Design review of a nanobody against a Campylobacter concisus methyltransferase

The target was a class I SAM-dependent methyltransferase from Campylobacter concisus, possibly a single domain of it: MAVFESYYNDFYKELSKIDMQNNSFSKIEDMLPKLYGNEEFLDIGCGYGSVSYELIKKGFSVSGVEINNEALKVLLDRGFKIYKKDISESLNINERFNIVLLLDVLEHVFDPMRLLEESVKLINRDNNDINAGGGVYHN

The starting nanobody, numbered sequentially along its chain, was: EVQLVESGGGLVQAGESLRLSCAASGSISSFFQIGWYRQPPGKQREGVAAIWGNGDTYYAESVKGRFAISKANAKNTVYLQMNSLRPEDTAVYYCKVFLRLSSYWGQGTQVTVSS

A model of the two together, with the target as the first chain:
Amino acid sequence: MAVFESYYNDFYKELSKIDMQNNSFSKIEDMLPKLYGNEEFLDIGCGYGSVSYELIKKGFSVSGVEINNEALKVLLDRGFKIYKKDISESLNINERFNIVLLLDVLEHVFDPMRLLEESVKLINRDNNDINAGGGVYHN
Amino acid sequence: EVQLVESGGGLVQAGESLRLSCAASGSISSFFQIGWYRQPPGKQREGVAAIWGNGDTYYAESVKGRFAISKANAKNTVYLQMNSLRPEDTAVYYCKVFLRLSSYWGQGTQVTVSS
């Protein structure tokens, strides 16, 4: 139990270092479609939210999916709306979003195809300019 | 168009308790996430406590075991019970309510804890 908790905490410390190193919004911006300014984003497995926080600062609506308490502390301080859920399980999210992000997440889940399929179901498919560029964006 | 008004702040001695209230002008019975935040003098605003629609809670380590967040649906009001107050709890306290499609901040209430 204590060894497992120590290993788990070390993983999140490494994730924090990676999140800080990947704080360039311009790199993520290159993969995104034309933005209109009112898009609703979902960041699945958002960690500390350093990339998505740049979207919040630019005025976008961003929700995160995360369950880890160390991450939640930072995310709440940053003003995120959070689905407190384990991404290794079914998300059961009833809202829809213009853009769903899976950043550095798929290699860490047991069933990435399930997560991708669930993510596609979360996309708002109303026929308008915002949703024409909407979708799931992953690395 | 929901307005949030915090109340219940004031000056108290270390070790005493306060209950903050956040009264909403519109219904928040189906809230997604409600949080209490604080801004200590000269510092950034920080999250203190949160409650989700399913009843899950979060507390910052500095307040865990001393503070309790709750919601009285019939009164359209969110509470923060603050026990065993310390001088470092001195701050302006804010509530924030996320509904499914919108979010709202309160105006804040001052809490001052003297030693």

All structures and outcomes here are model predictions, and none was measured experimentally.

The first mutant, D56L in CDR2, was computed to bind far more weakly than the starting design, the initial incumbent. The binder's Asp56 had only grazed the target's Lys84, yet leucine left no reliable binding pose. The acid may have mattered through its attraction to that lysine.

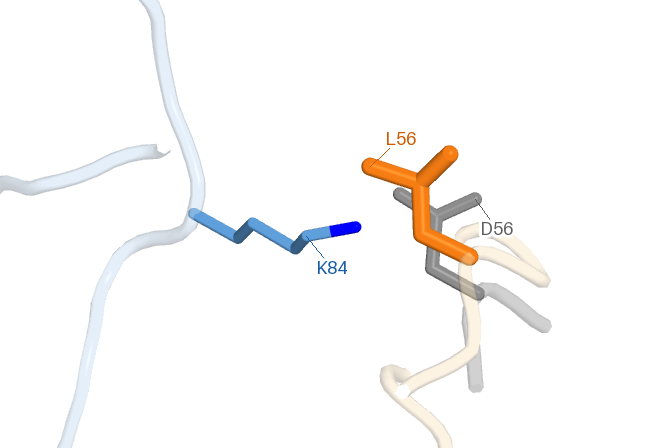
D56L beside the target's Lys84, with the old side chain gray, the new one orange and target residues blue. Throughout, dashed lines are the polar contacts of just the one model drawn; only those that persist from model to model count as bonds in the text.

Put simply, pairing F32W in CDR1 with F98L in CDR3 made the modelled binder stick much less tightly. Its Phe32 had rested on the target strand at Lys81, Ile82 and Tyr83, and its Phe98 on the target's Phe80 and Lys81. No credible complex emerged, and neither swap could be blamed individually.

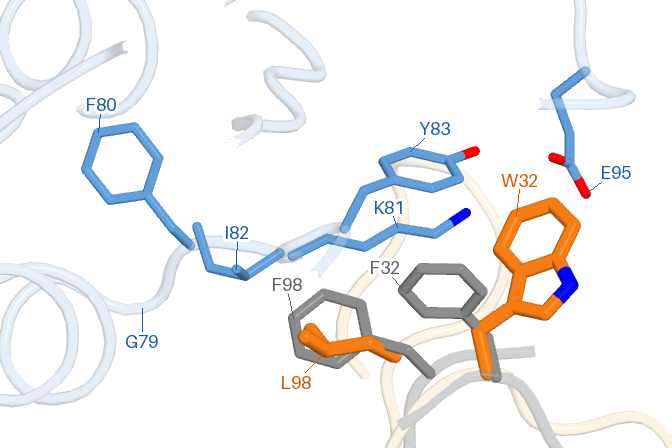
F32W and F98L, overlaid on the earlier pose, with target residues Gly79 to Tyr83 and Glu95.

For this binder, D56T was predicted to hinder binding severely. Threonine is small and polar, but the mutant found no dependable placement, suggesting that polarity could not replace a negative charge near the target's Lys84.

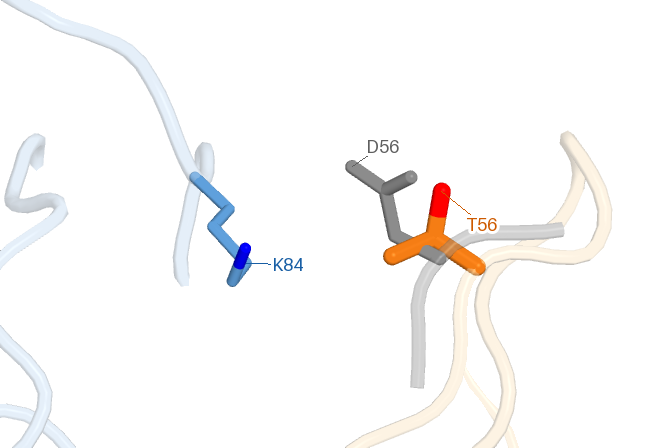
D56T, overlaid on the earlier pose, with the target's Lys84.

In simulations, the CDR3 mutant R100T was predicted to bind less favorably than the incumbent. Threonine kept the backbone hydrogen bond to the target's Lys81 and still lay against its Glu95, but lost arginine's salt bridge to that glutamate. The missing charge pair was a plausible cost.

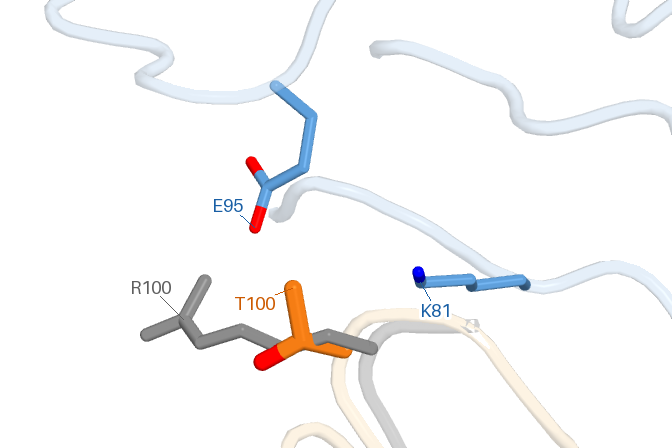
R100T with the target's Lys81 and Glu95.

The predicted effect of F32A was strongly unfavorable. Alanine removed the ring that had covered the target's Lys81 to Tyr83, and the pose became uncertain, perhaps because a methyl group offered nothing in exchange.

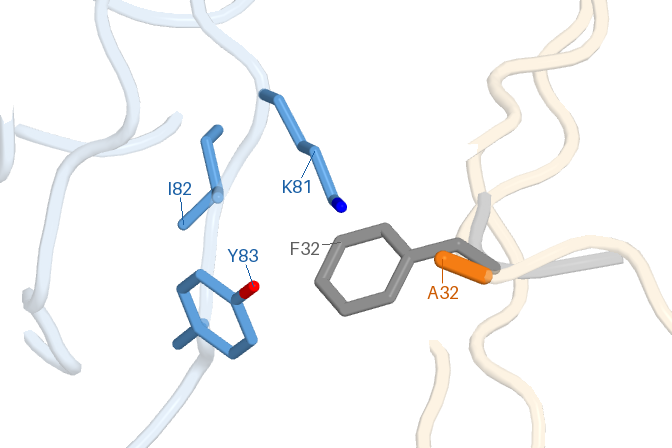
F32A with the target's Lys81, Ile82 and Tyr83.

F98L alone was computed to give far weaker binding, with no trustworthy pose. Leucine kept the hydrophobic character, so the flat ring of the binder's Phe98 was probably what suited the target's Phe80 and the aliphatic stem of its Lys81.

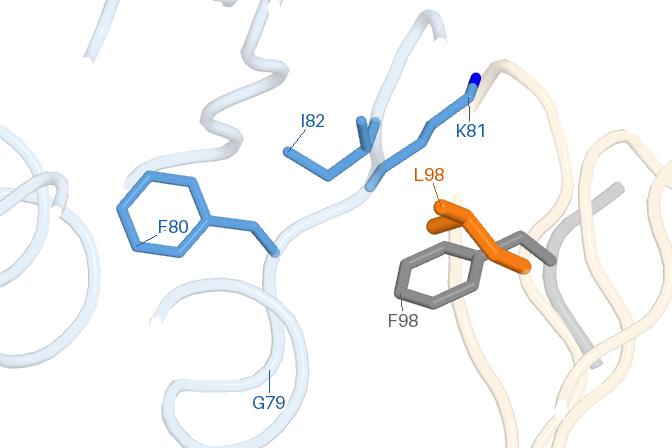
F98L, overlaid on the earlier pose, with target residues Gly79 to Ile82.

Together, Q33T in CDR1 and R100Y made the modelled binder hold much less tightly. They removed both the glutamine that had hydrogen-bonded to the target backbone at Phe80 and Ile82 and the arginine paired with its Glu95. The complex was too uncertain to show which loss mattered more.

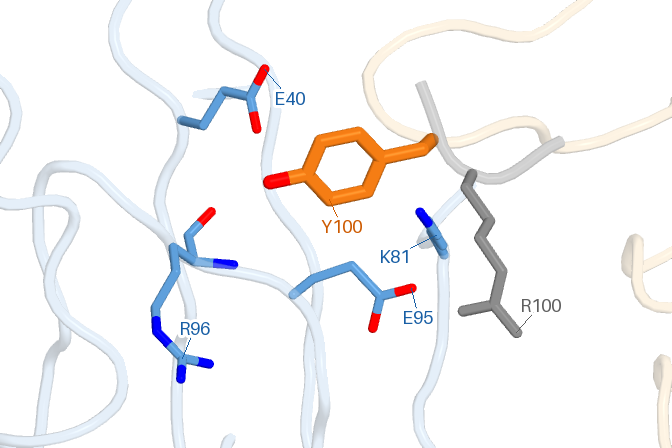
R100Y, overlaid on the earlier pose, with the target's Glu40, Lys81, Glu95 and Arg96.

D56R was predicted to hinder binding greatly, leaving no convincing complex. It put a positive charge where the acid had neighbored the target's Lys84. Repulsion may have contributed, although neutral replacements had also fared badly.

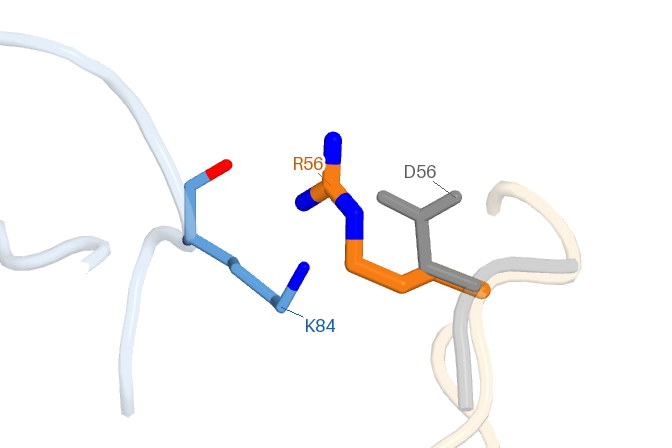
D56R, overlaid on the earlier pose, with the target's Lys84.

The D56W mutant was predicted to bind far less favorably than the incumbent and could not be placed reliably. Tryptophan offered a broad surface to the target's Lys84, but like every replacement here it lacked the carboxylate, the likeliest common cause.

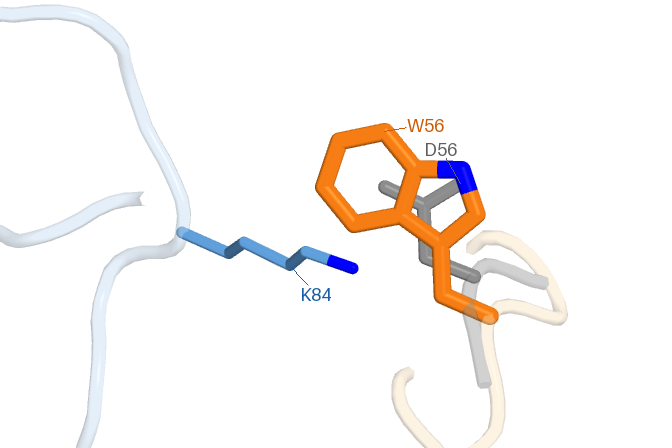
D56W with the target's Lys84.

For Q33I, the computed effect was heavily unfavorable, and the pose was unresolved. Isoleucine's side chain cannot hydrogen-bond, so it presumably left the target backbone at Phe80 and Ile82 without the partner that the binder's Gln33 had supplied.

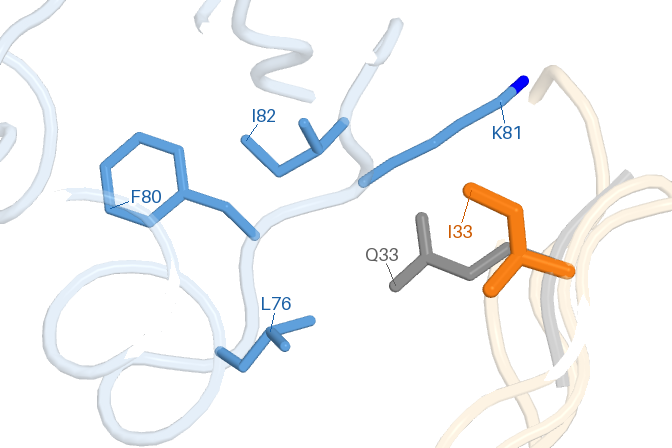
Q33I, overlaid on the earlier pose, with the target's Leu76, Phe80, Lys81 and Ile82.

Much weaker binding was computed for F32Y. The swap added only a hydroxyl to the ring lying on the target's Lys81 to Tyr83, yet no reliable pose remained. The contacts did not explain so large an effect.

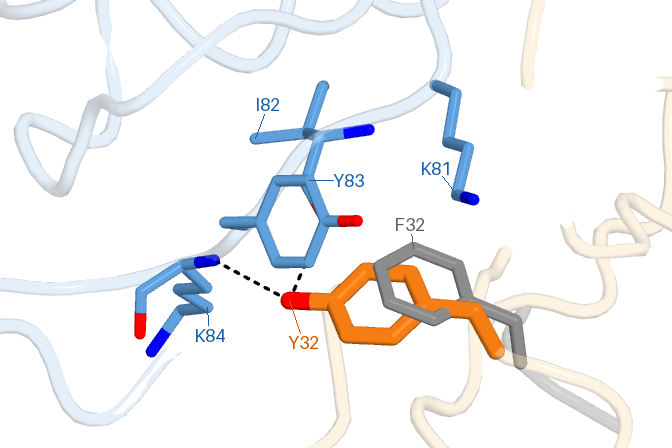
F32Y with target residues Lys81 to Lys84.

Combining F32Y with F98L made the modelled binder stick far less tightly. Both rings flanking the target's Lys81 were altered, and as with either swap alone, no credible complex formed.

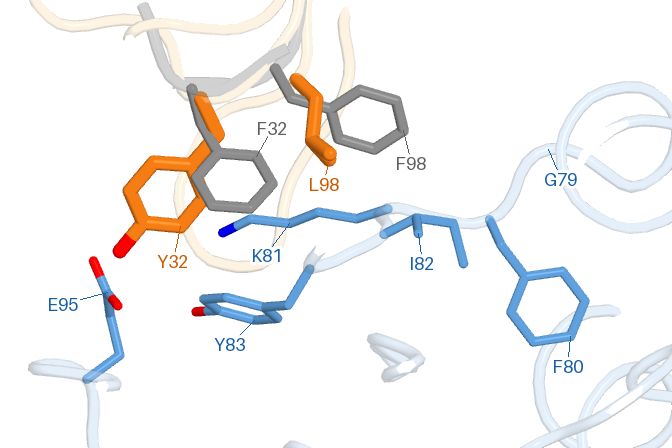
F32Y and F98L, overlaid on the earlier pose, with target residues Gly79 to Tyr83 and Glu95.

R100N was expected from the modelling to hinder binding severely. Asparagine, like threonine, could not form a salt bridge with the target's Glu95, but this time the whole pose became uncertain. The contacts did not account for that difference.

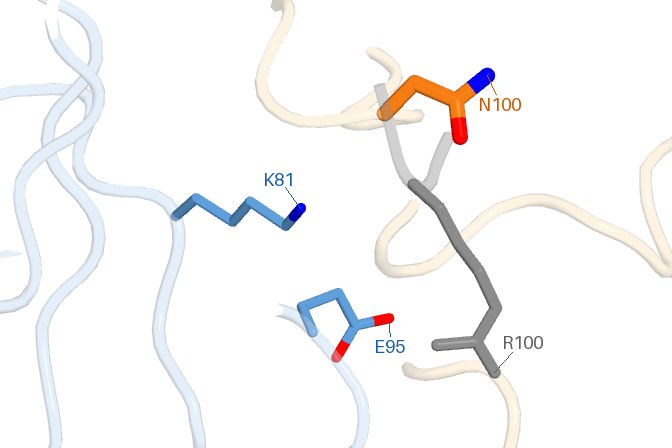
R100N, overlaid on the earlier pose, with the target's Lys81 and Glu95.

In simulations, the CDR2 mutant Y58L was predicted to bind more favorably, and it became the incumbent. Leucine lay against the same target helix residues as tyrosine had: Leu72, Lys73 and Leu76. Elsewhere, the binder's framework Tyr37 reached the target's Leu76, its Glu61 formed a salt bridge with Lys73, and its Leu99 made a backbone hydrogen bond to Lys81. The binder's Trp52 lost contact with the target's Lys84, and its Arg100 lost the Glu95 salt bridge, which was evidently not indispensable. The smaller side chain may have let the framework settle closer to the helix.

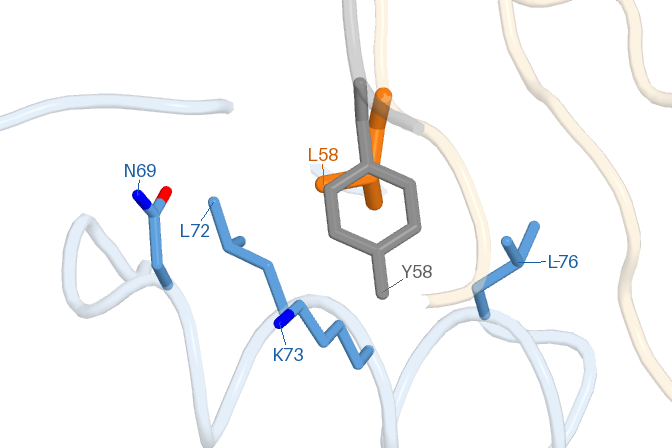
Y58L with the target's Asn69, Leu72, Lys73 and Leu76.

Added to this incumbent, F32N with L101D in CDR3 had a strongly unfavorable predicted effect and gave no dependable pose. Asparagine replaced the ring on the target strand, while aspartate replaced a leucine that had nestled against the target's Glu40 and Phe97. An acid might be unwelcome beside Glu40, but neither swap was tried alone.

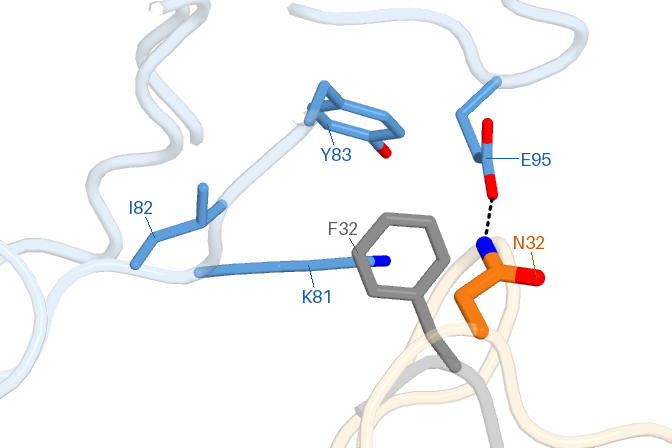
F32N with the target's Lys81, Ile82, Tyr83 and Glu95.

Tighter binding was computed for A50V in CDR2, which joined Y58L in the incumbent. Alanine had scarcely reached the target's Leu76, whereas valine sat against it, probably filling a small hydrophobic gap. The binder's Leu58 gave up its own contact with Leu76, and its Leu99 lost the hydrogen bond to Lys81. In return, the binder's Lys96 hydrogen-bonded to the target backbone at Gly79, and its Arg100 formed salt bridges with Glu40 and Glu95.

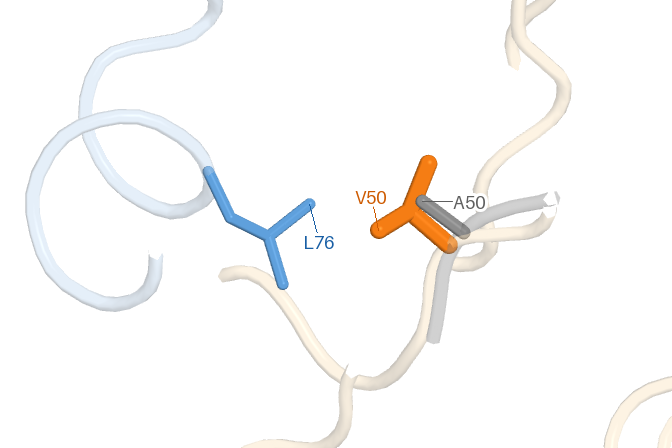
A50V with the target's Leu76.

Put simply, F32D together with W52I in CDR2 made the modelled binder stick more tightly than the incumbent, and both were kept. Aspartate gave up the ring's contacts with the target's Ile82 and Tyr83 but stayed against Lys81 and gained a salt bridge to it, despite sitting near the like-charged Glu95. Isoleucine lost tryptophan's hydrogen bond to the target's Ile82 backbone but touched both Ile82 and Lys84. The binder's Leu58 also left the target's Lys73, and its Lys64 came near that same positive charge. The new salt bridge may have supplied what other replacements for Phe32 lacked, but the partner swap and the changed background left the credit unassigned.

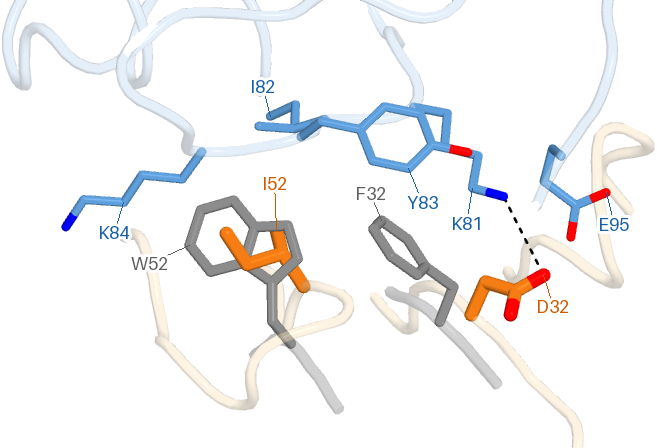
F32D and W52I with target residues Lys81 to Lys84 and Glu95.

The best design overall carried F32D, A50V, W52I and Y58L, and was predicted to bind far better than the start, with a confidently modelled interface: EVQLVESGGGLVQAGESLRLSCAASGSISSFDQIGWYRQPPGKQREGVAVIIGNGDTLYAESVKGRFAISKANAKNTVYLQMNSLRPEDTAVYYCKVFLRLSSYWGQGTQVTVSS

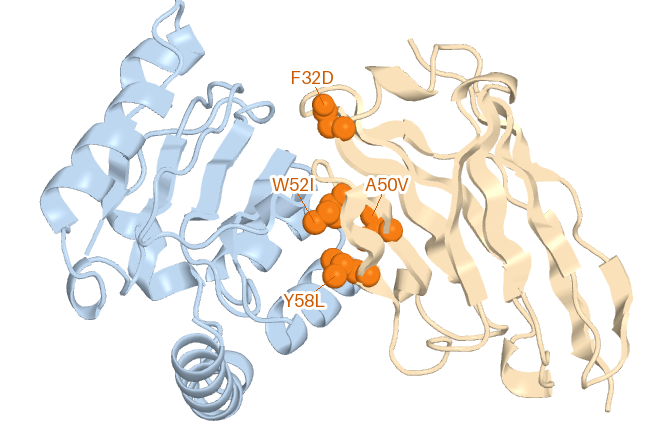
The final complex, with the target pale blue, the binder pale orange and side chains that differ from the start as orange spheres.

On the target's helix, the predictions favored compact hydrophobic side chains: the binder's Val50 against Leu76 and its Leu58 against Leu72. The framework helped, with Tyr37 on the target's Leu76, Glu61 paired with Lys73 and the Gly47 backbone hydrogen-bonded to Asp77.

Along the target's strand and the loop before it, they favored hydrogen bonds to the backbone from the binder's Gln33 and Lys96, and the ring of its Phe98 against Phe80 and Lys81. The target's lysines suited acids. The binder's Asp56 ended in a salt bridge with Lys84 and its Asp32 in one with Lys81, though Asp32 was supported only in combination with Ile52. In CDR3, the preferred design kept Arg100 facing the target's Glu95 and Leu101 against its Glu40 and Phe97.

The predictions argued against removing the acid at binder position 56, replacing Gln33 with isoleucine, trading Phe98 for leucine, or shortening Arg100 to a neutral polar residue. At binder position 32, alanine and tyrosine were each disfavored alone, while tryptophan and asparagine were disfavored only as parts of pairs, as was aspartate at position 101.